Target, a SnoaL-like domain-containing protein: MPDRDIVEAFAKRLENGDFVGAIEQFYMPDAATYENNAAPTVGRDKLADKERGVLAAFKQVTAVRLGSSLIDGDIVASRWKFSFTNAEGVTRTLEEVAWQTWRGNEIIEERFFYDPKQLGR

Starting binder, a nanobody (VHH): EVQLLESGGGEVQPGGSLRLSCAASGFTIVFAVLHWYRQAPGKQREWVSTINMLGNTEYAESVKGRFTISRDNAKNTLYLQMSSLRAEDTAVYYCARDDEDDDDELVWGQGTLVTVKP

Backbone model:
């Protein structure tokens, strides 16, 4: 069961824009993430590399947590709003739920749930 | 005007490799959901692969492990790296994008022919 203070530290890391640092500090080496029902990305290093690719593709990426994180045993659920701004100043947003399984104070599994139409047309 | 232009098709021996390109104009690919489809002679067009703005990729079972979708945002270009090619990969390959005005429609390129020799 994760400590609430650690969950809050994770959320603050994302809100400060340090997405790669959050992956490196709070995810287990064999952590897996899922986008909806797609096949997972497995491994902290692969997750960090994928996130570096996202950050390189945009001029700016920001995150705001929508409300408090819900903690029930090893499960943490949070609503997030991400904003992606391209080199031309155009911004697209993604609102999603992050459903996480923690082992102690580290994340072992995470599934993002969202309407995929937010990701592009 | 949104346009998609495929290139890189050609003839190749079984087991060979090709890289297809899709040059996009009229929109920025970084936000788009982009696809490769293919159509073999006498068959329906079938989905091959998809990439989205987060870099998430999906592949048809028949191409997993052999094909890689990618993009170059600076060149506004989508790629399909094909390896371990087989006769059944012979098809016209199309890049496509979701239509901004109709969720059920795609905007298509003109296609590029890939022929894997018997």
């Amino acid at each position: 069961m994760p400590d609430r203070d650690i969950v809050e530290a994770f959320a603050k890391r994302l809100e400060n824009g340090d997405f790669v640092g959050a992956i490196e500090q709070f995810y287990m080496p064999d952590a897996a993430t899922y986008e909806n029902n797609a096949a997972p990305t497995v491994g902290r290093d692969k997750l960090a590399d994928k996130e570096r690719g996202v950050l390189a593709a945009f001029k700016q990426v920001t995150a705001v947590r929508l409300g408090s994180s819900l903690i029930d045993g090893d499960i943490v659920a949070s609503r997030w709003k991400f904003s992606f701004t391209n080199a031309e100043g155009v911004t697209r947003t993604l609102e999603e739920v992050a459903w996480q399984t923690w082992r102690g104070n580290e994340i072992i599994e995470e599934r993002f749930f969202y309407d995929p139409k937010q990701l592009g047309r | 005007e949104v346009q998609l232009l495929e290139s890189g098709g050609g003839e190749v021996q079984p087991g060979g490799s090709l890289r297809l390109s899709c040059a996009a104009s009229g929109f920025t690919i970084v936000f788009a959901v982009l696809h490769w489809y293919r159509q073999a002679p006498g068959k329906q067009r079938e989905w091959v692969s998809t990439i989205n703005m987060l870099g998430n990729t999906e592949y048809a079972e028949s191409v997993k492990g052999r094909f890689t979708i990618s993009r170059d945002n600076a060149k506004n270009t989508l790629y399909l790296q094909m390896s371990s090619l087989r006769a059944e990969d012979t098809a016209v390959y199309y890049c496509a994008r979701d239509d901004e005005d109709d969720d059920d429609e795609l905007v298509w390129g003109q296609g590029t022919l890939v022929t894997v020799k018997p």

The site centred on a hydrophobic patch formed by target F58, F84 and L119, bordered by charged residues including E35, K50, R92, K117 and R121. The binder's CDR1 and CDR2 covered the patch, while its acidic CDR3 lay near target K117 and R121. Numbering is sequential along each chain and follows no antibody scheme. Nothing was measured experimentally; structures and binding effects alike were computed predictions. Each design was compared with its parent, the best design up to that point.

The first substitution, N56P, replaced a CDR2 asparagine that rested on target E35 and hydrogen-bonded to target K50. In this model, it appeared to leave the binder worse at binding. Proline only grazed target A39, T41 and K50. Its side chain cannot hydrogen-bond and it constrains the backbone, either of which could explain the loss.

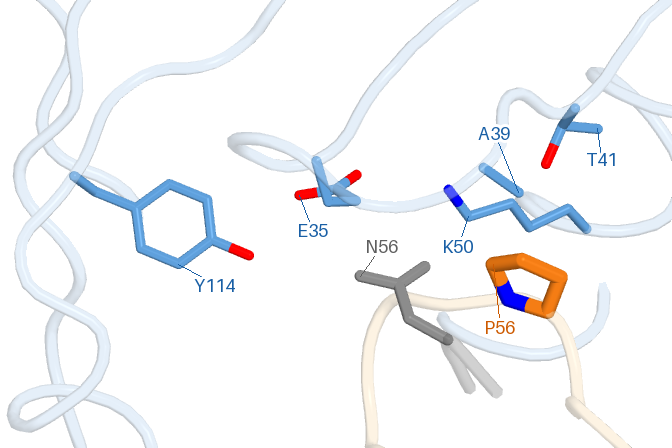
N56P near target E35 and K50, with the old side chain gray, the new one orange and target residues blue. These views use one predicted model apiece and draw its polar contacts as dashes; the text follows the consensus of the predictions, so the two can differ.

M53Q/L54V/E100M changed two CDR2 residues on the patch: M53 met target F58, F84 and L119, and L54 shared the latter two. E100 in CDR3 brushed target R121. Introduced together, the substitutions were a large predicted setback for binding. No reliable pose emerged. A polar glutamine and a shorter valine may have covered the patch poorly, but their effects could not be separated.

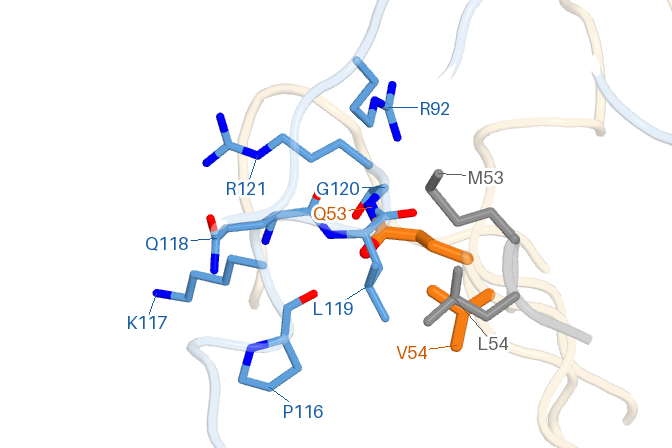
L54V and M53Q laid onto the parent's pose, near target R92 and L119.

F31D/N52V/E58L replaced the CDR1 phenylalanine seated among target F58, F84, N86, V90 and R92. In CDR2, N52 lightly touched target L119, and E58 target A38. Against the parent, computed binding was far worse, and the binder could not be placed with confidence. Exchanging an aromatic ring for a small charged group in largely nonpolar surroundings was a plausible cause.

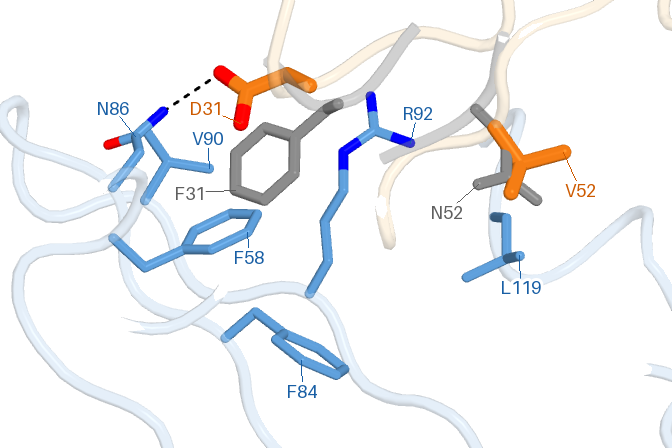
F31D and N52V with target F58, F84, R92 and L119.

V30M/F31E/M53W altered the binder's F31 and M53 on the patch, along with V30, which lay against target A57 and F58. The set was predicted to weaken affinity. M30 kept only target A57, while W53 retained methionine's partners and added target R92. E31 hydrogen-bonded to target N86 but lost the ring's packing and approached the like-charged target E88, both probably unfavorable. The pose shifted, and binder N56 lost its hold on target E35 and K50.

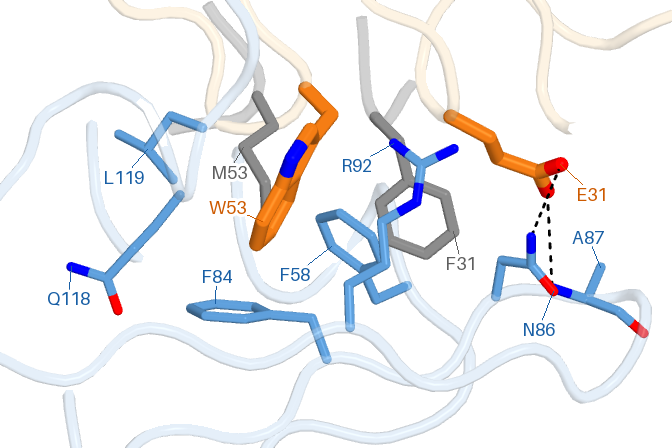
F31E and M53W with target F58, F84, N86 and R92.

L54M/E58M/D99Q exchanged the leucine on target F84 and L119, plus two acids that skimmed target A38 and R121, respectively. In the model, the binder appeared far worse at binding. There was no dependable pose to explain why, although flexible methionine may have fitted less well than branched leucine.

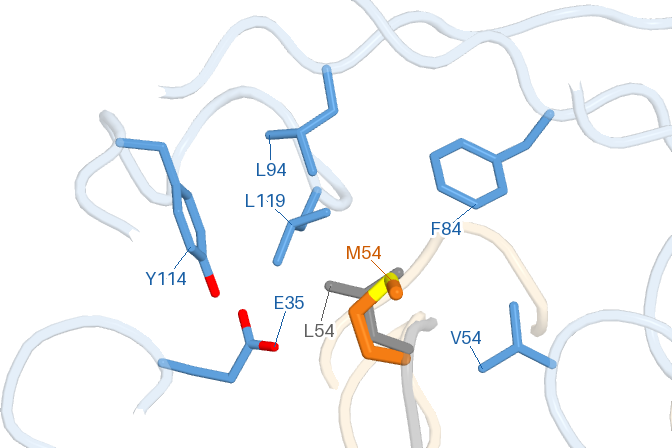
L54M with target F84, L94 and L119.

M53Y/E58Y/R97K replaced the methionine on the patch, the glutamate near target A38 and an arginine with no consistent target contact. The combination was a major setback for predicted binding and gave no trustworthy pose. The tyrosines may have crowded the interface, or R97K may have disturbed CDR3.

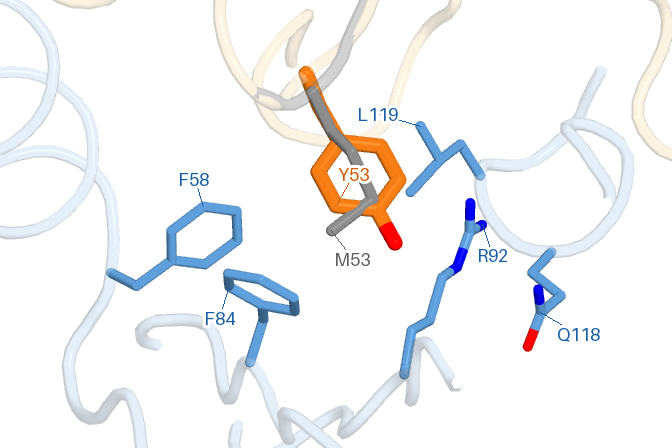
M53Y with target F58, F84 and L119.

G55L added a side chain at a CDR2 position that had made no stable target contact. Compared with the parent, it was computed to bind better. Leucine settled against G53 and V54 on a target helix, and this added nonpolar packing probably outweighed the loss of the salt bridge between binder D103 and target R121. G55L was carried forward.

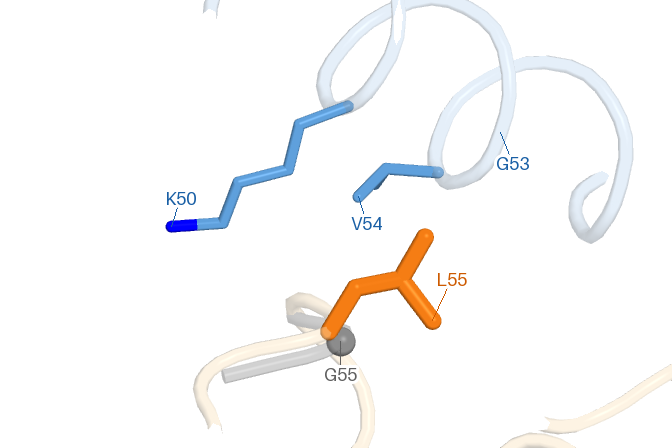
G55L with target K50, G53 and V54.

L55W/N56S/D98P changed that leucine, the asparagine bonded to target K50, and a CDR3 aspartate now only fringing target G120 and R121. Predicted affinity fell sharply. Tryptophan lay on target V54 and A57 but left G53, serine lost the hydrogen bond, and proline scarcely reached target R121. The missing bond likely contributed, though the bulky ring or stiffer loop could also have mattered.

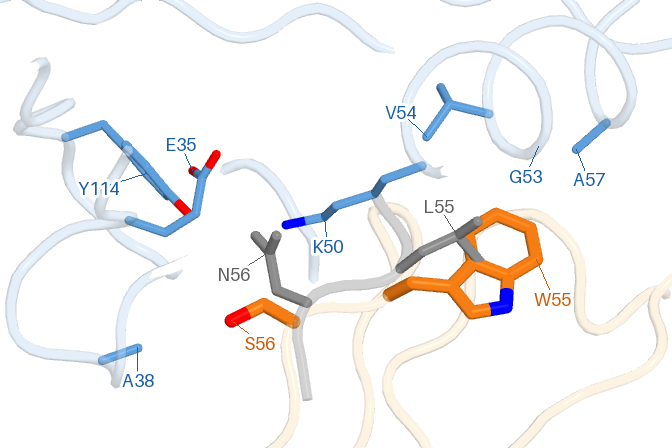
L55W and N56S with target E35, K50, V54 and A57.

E58D shortened the binder acid that had grazed target A38. In this model, it appeared to leave binding about the same. Aspartate found no steady partner, so little seemed to be gained or lost, and the parent was retained.

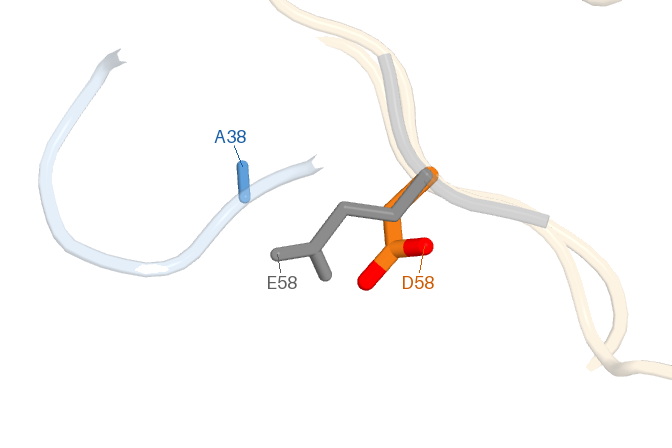
E58D with target A38.

N52G/L54K/N56S altered CDR2 where N52 brushed target L119, L54 sat on target F84 and L119, and N56 engaged target E35 and K50. Introduced into this binder, the set was a severe predicted setback, with no reliable pose. Burying lysine's charge on the patch would be costly, and serine may again have failed to reach target K50.

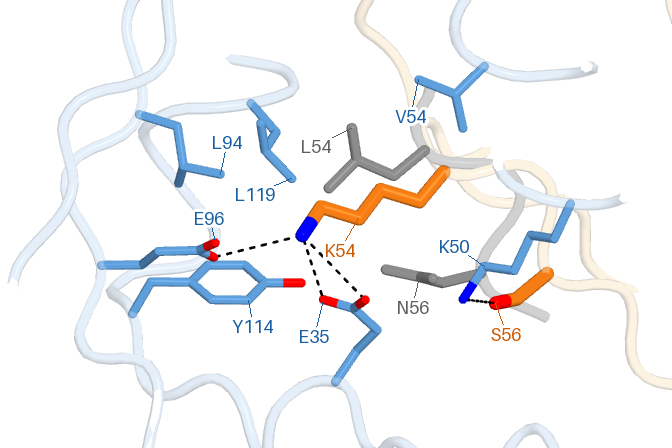
L54K and N56S with target E35, K50 and L119.

V30F/T50E/M53Y replaced V30, then resting on target F58, T50, which had no regular partner, and M53 on the patch. Relative to the parent, computed binding was far worse. F30 met target N86 instead of F58, and E50 stayed unengaged. Y53 kept methionine's partners and hydrogen-bonded to the backbone of target Q118. These contacts did not readily explain so large a drop.

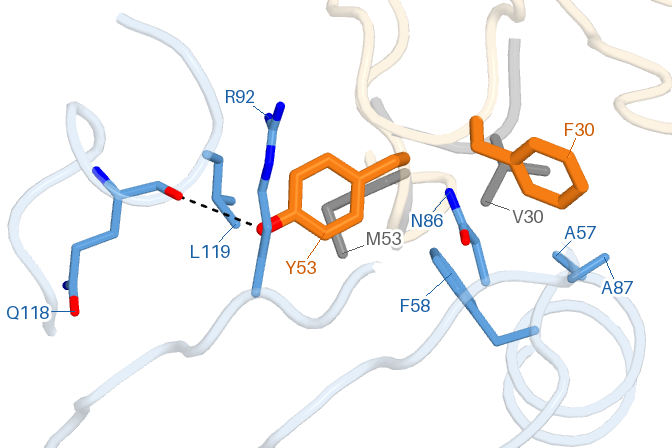
M53Y and V30F with target F58, N86, Q118 and L119.

V33I/N52Y/L54G changed a CDR1 valine on target G120, the asparagine beside target L119 and the leucine on target F84 and L119. The substitutions were predicted to weaken affinity greatly, and the binder's placement became uncertain. Glycine offered no side chain to cover the patch, a likely cost, though the larger residues at 33 and 52 may have added strain.

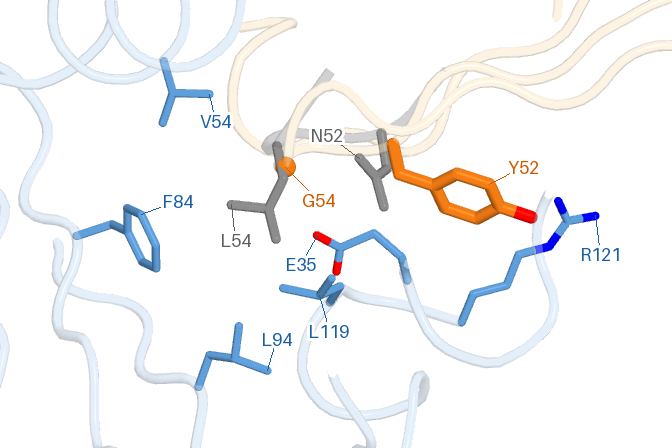
L54G and N52Y laid onto the parent's pose, near target F84, L119 and R121.

T28S/E58D/D98T involved marginal contacts: binder T28 with target N86 and E88, E58 with target A38, and D98 with target G120 and R121. In the model, the binder appeared better at binding. S28 and D58 had no steady partners, while T98 and the unchanged D103 both packed against target R121. Since E58D alone had been neutral, closer CDR3 packing was a reasonable explanation, though D98T was never isolated. All three were carried forward.

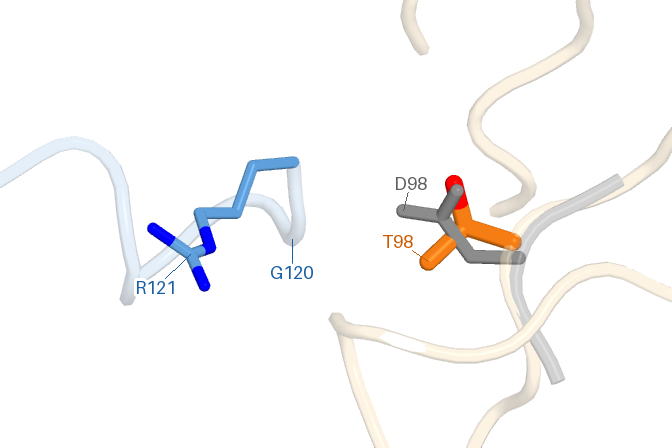
D98T with target G120 and R121.

V30A/N52D/D101E trimmed the valine on target F58, put a charge on the residue near target L119 and lengthened an unengaged CDR3 acid. Together they were a predicted improvement for binding. A30 still touched target F58, and E101 stayed free. Binder D52 and the inherited D58 formed salt bridges with target R121, and binder N56 gained a backbone hydrogen bond to it. Binder T98, D103 and D104 released that arginine, while E100 paired with target R92. Acidic partners in CDR2 may have suited the arginine better than CDR3 had. This design became the parent.

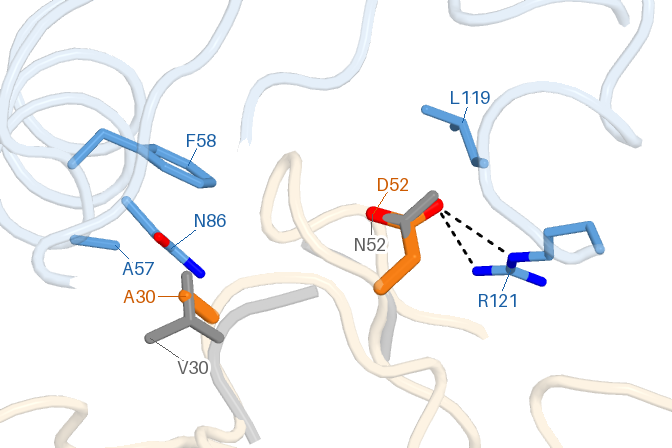
V30A and N52D with target F58, L119 and R121.

S28I/L54F/D103R replaced a serine just touching target E88, the leucine on target F84 and L119, and the aspartate paired with target K117. Against the parent, modelled binding was far worse. I28 packed against target E88 and F54 added target L94. R103 reached target G120 and the K117 backbone but lost the salt bridge, and binder N56 lost its bond to target R121. Charge repulsion or crowding by the ring may have outweighed the extra packing.

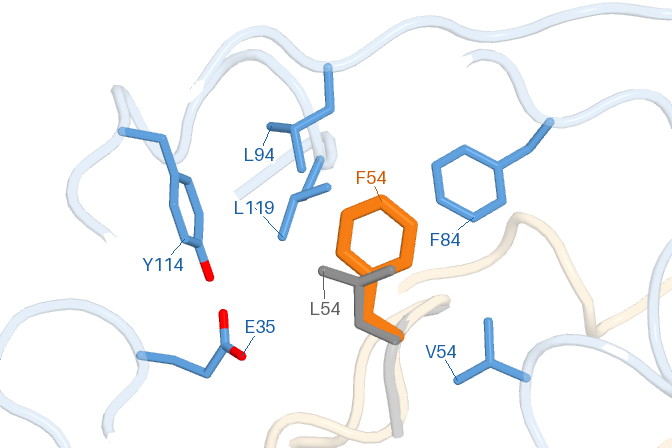
L54F with target F84, L94 and L119.

A30V/A32S/L55G changed the alanine on target F58, a nearby alanine without a steady partner, and the leucine now spanning target K50, G53 and V54. Expected affinity dropped steeply. V30 kept target F58, neither S32 nor G55 engaged the target, and binder N56 lost its bond to target R121. Losing the helix packing was the likeliest cause, consistent with the earlier effect of G55L alone.

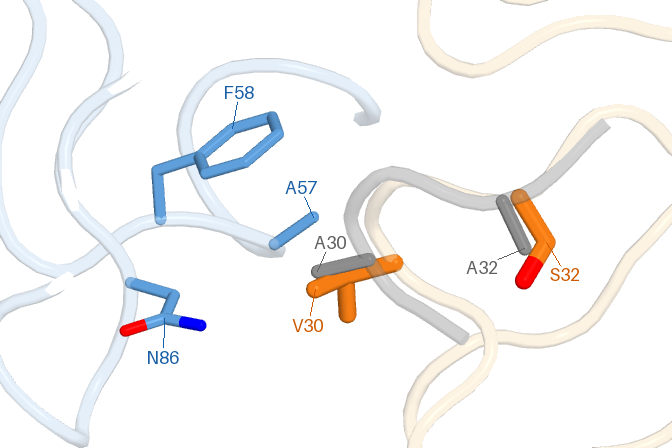
A30V and A32S with target A57, F58 and N86.

The best design overall carried T28S/V30A/N52D/G55L/E58D/D98T/D101E. It had a confidently modelled interface and was predicted to bind far better than the starting nanobody.

Its sequence: EVQLLESGGGEVQPGGSLRLSCAASGFSIAFAVLHWYRQAPGKQREWVSTIDMLLNTDYAESVKGRFTISRDNAKNTLYLQMSSLRAEDTAVYYCARTDEEDDDELVWGQGTLVTVKP

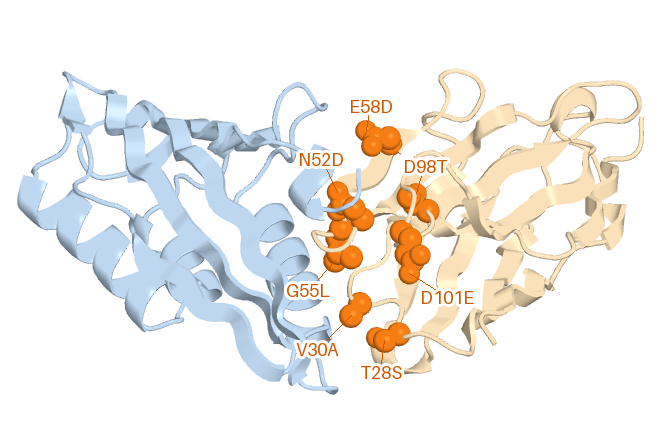
The whole final complex, with the target pale blue, the binder pale orange and side chains that differ from the start as orange spheres.

The predictions favored a hydrophobic centre of binder F31, M53 and L54 over target F58, F84 and L119, flanked by small nonpolar residues at binder positions 30 and 33. Leucine at 55 extended this surface onto the target helix and was the only substitution predicted to help when tested alone. Around the centre, they favored asparagine at 56 for hydrogen bonds to target K50, Y114 and R121, and acids facing the basic rim: D52 and D58 for target R121, E100 for target R92 and D103 for target K117. Designs fared worse in prediction when they included an acid at binder position 31, glutamine or an aromatic at 53, any tested replacement of L54 or N56, glycine or tryptophan in place of L55, or arginine at 103. Most of these came in combinations, so they were grounds for caution rather than proof against each residue.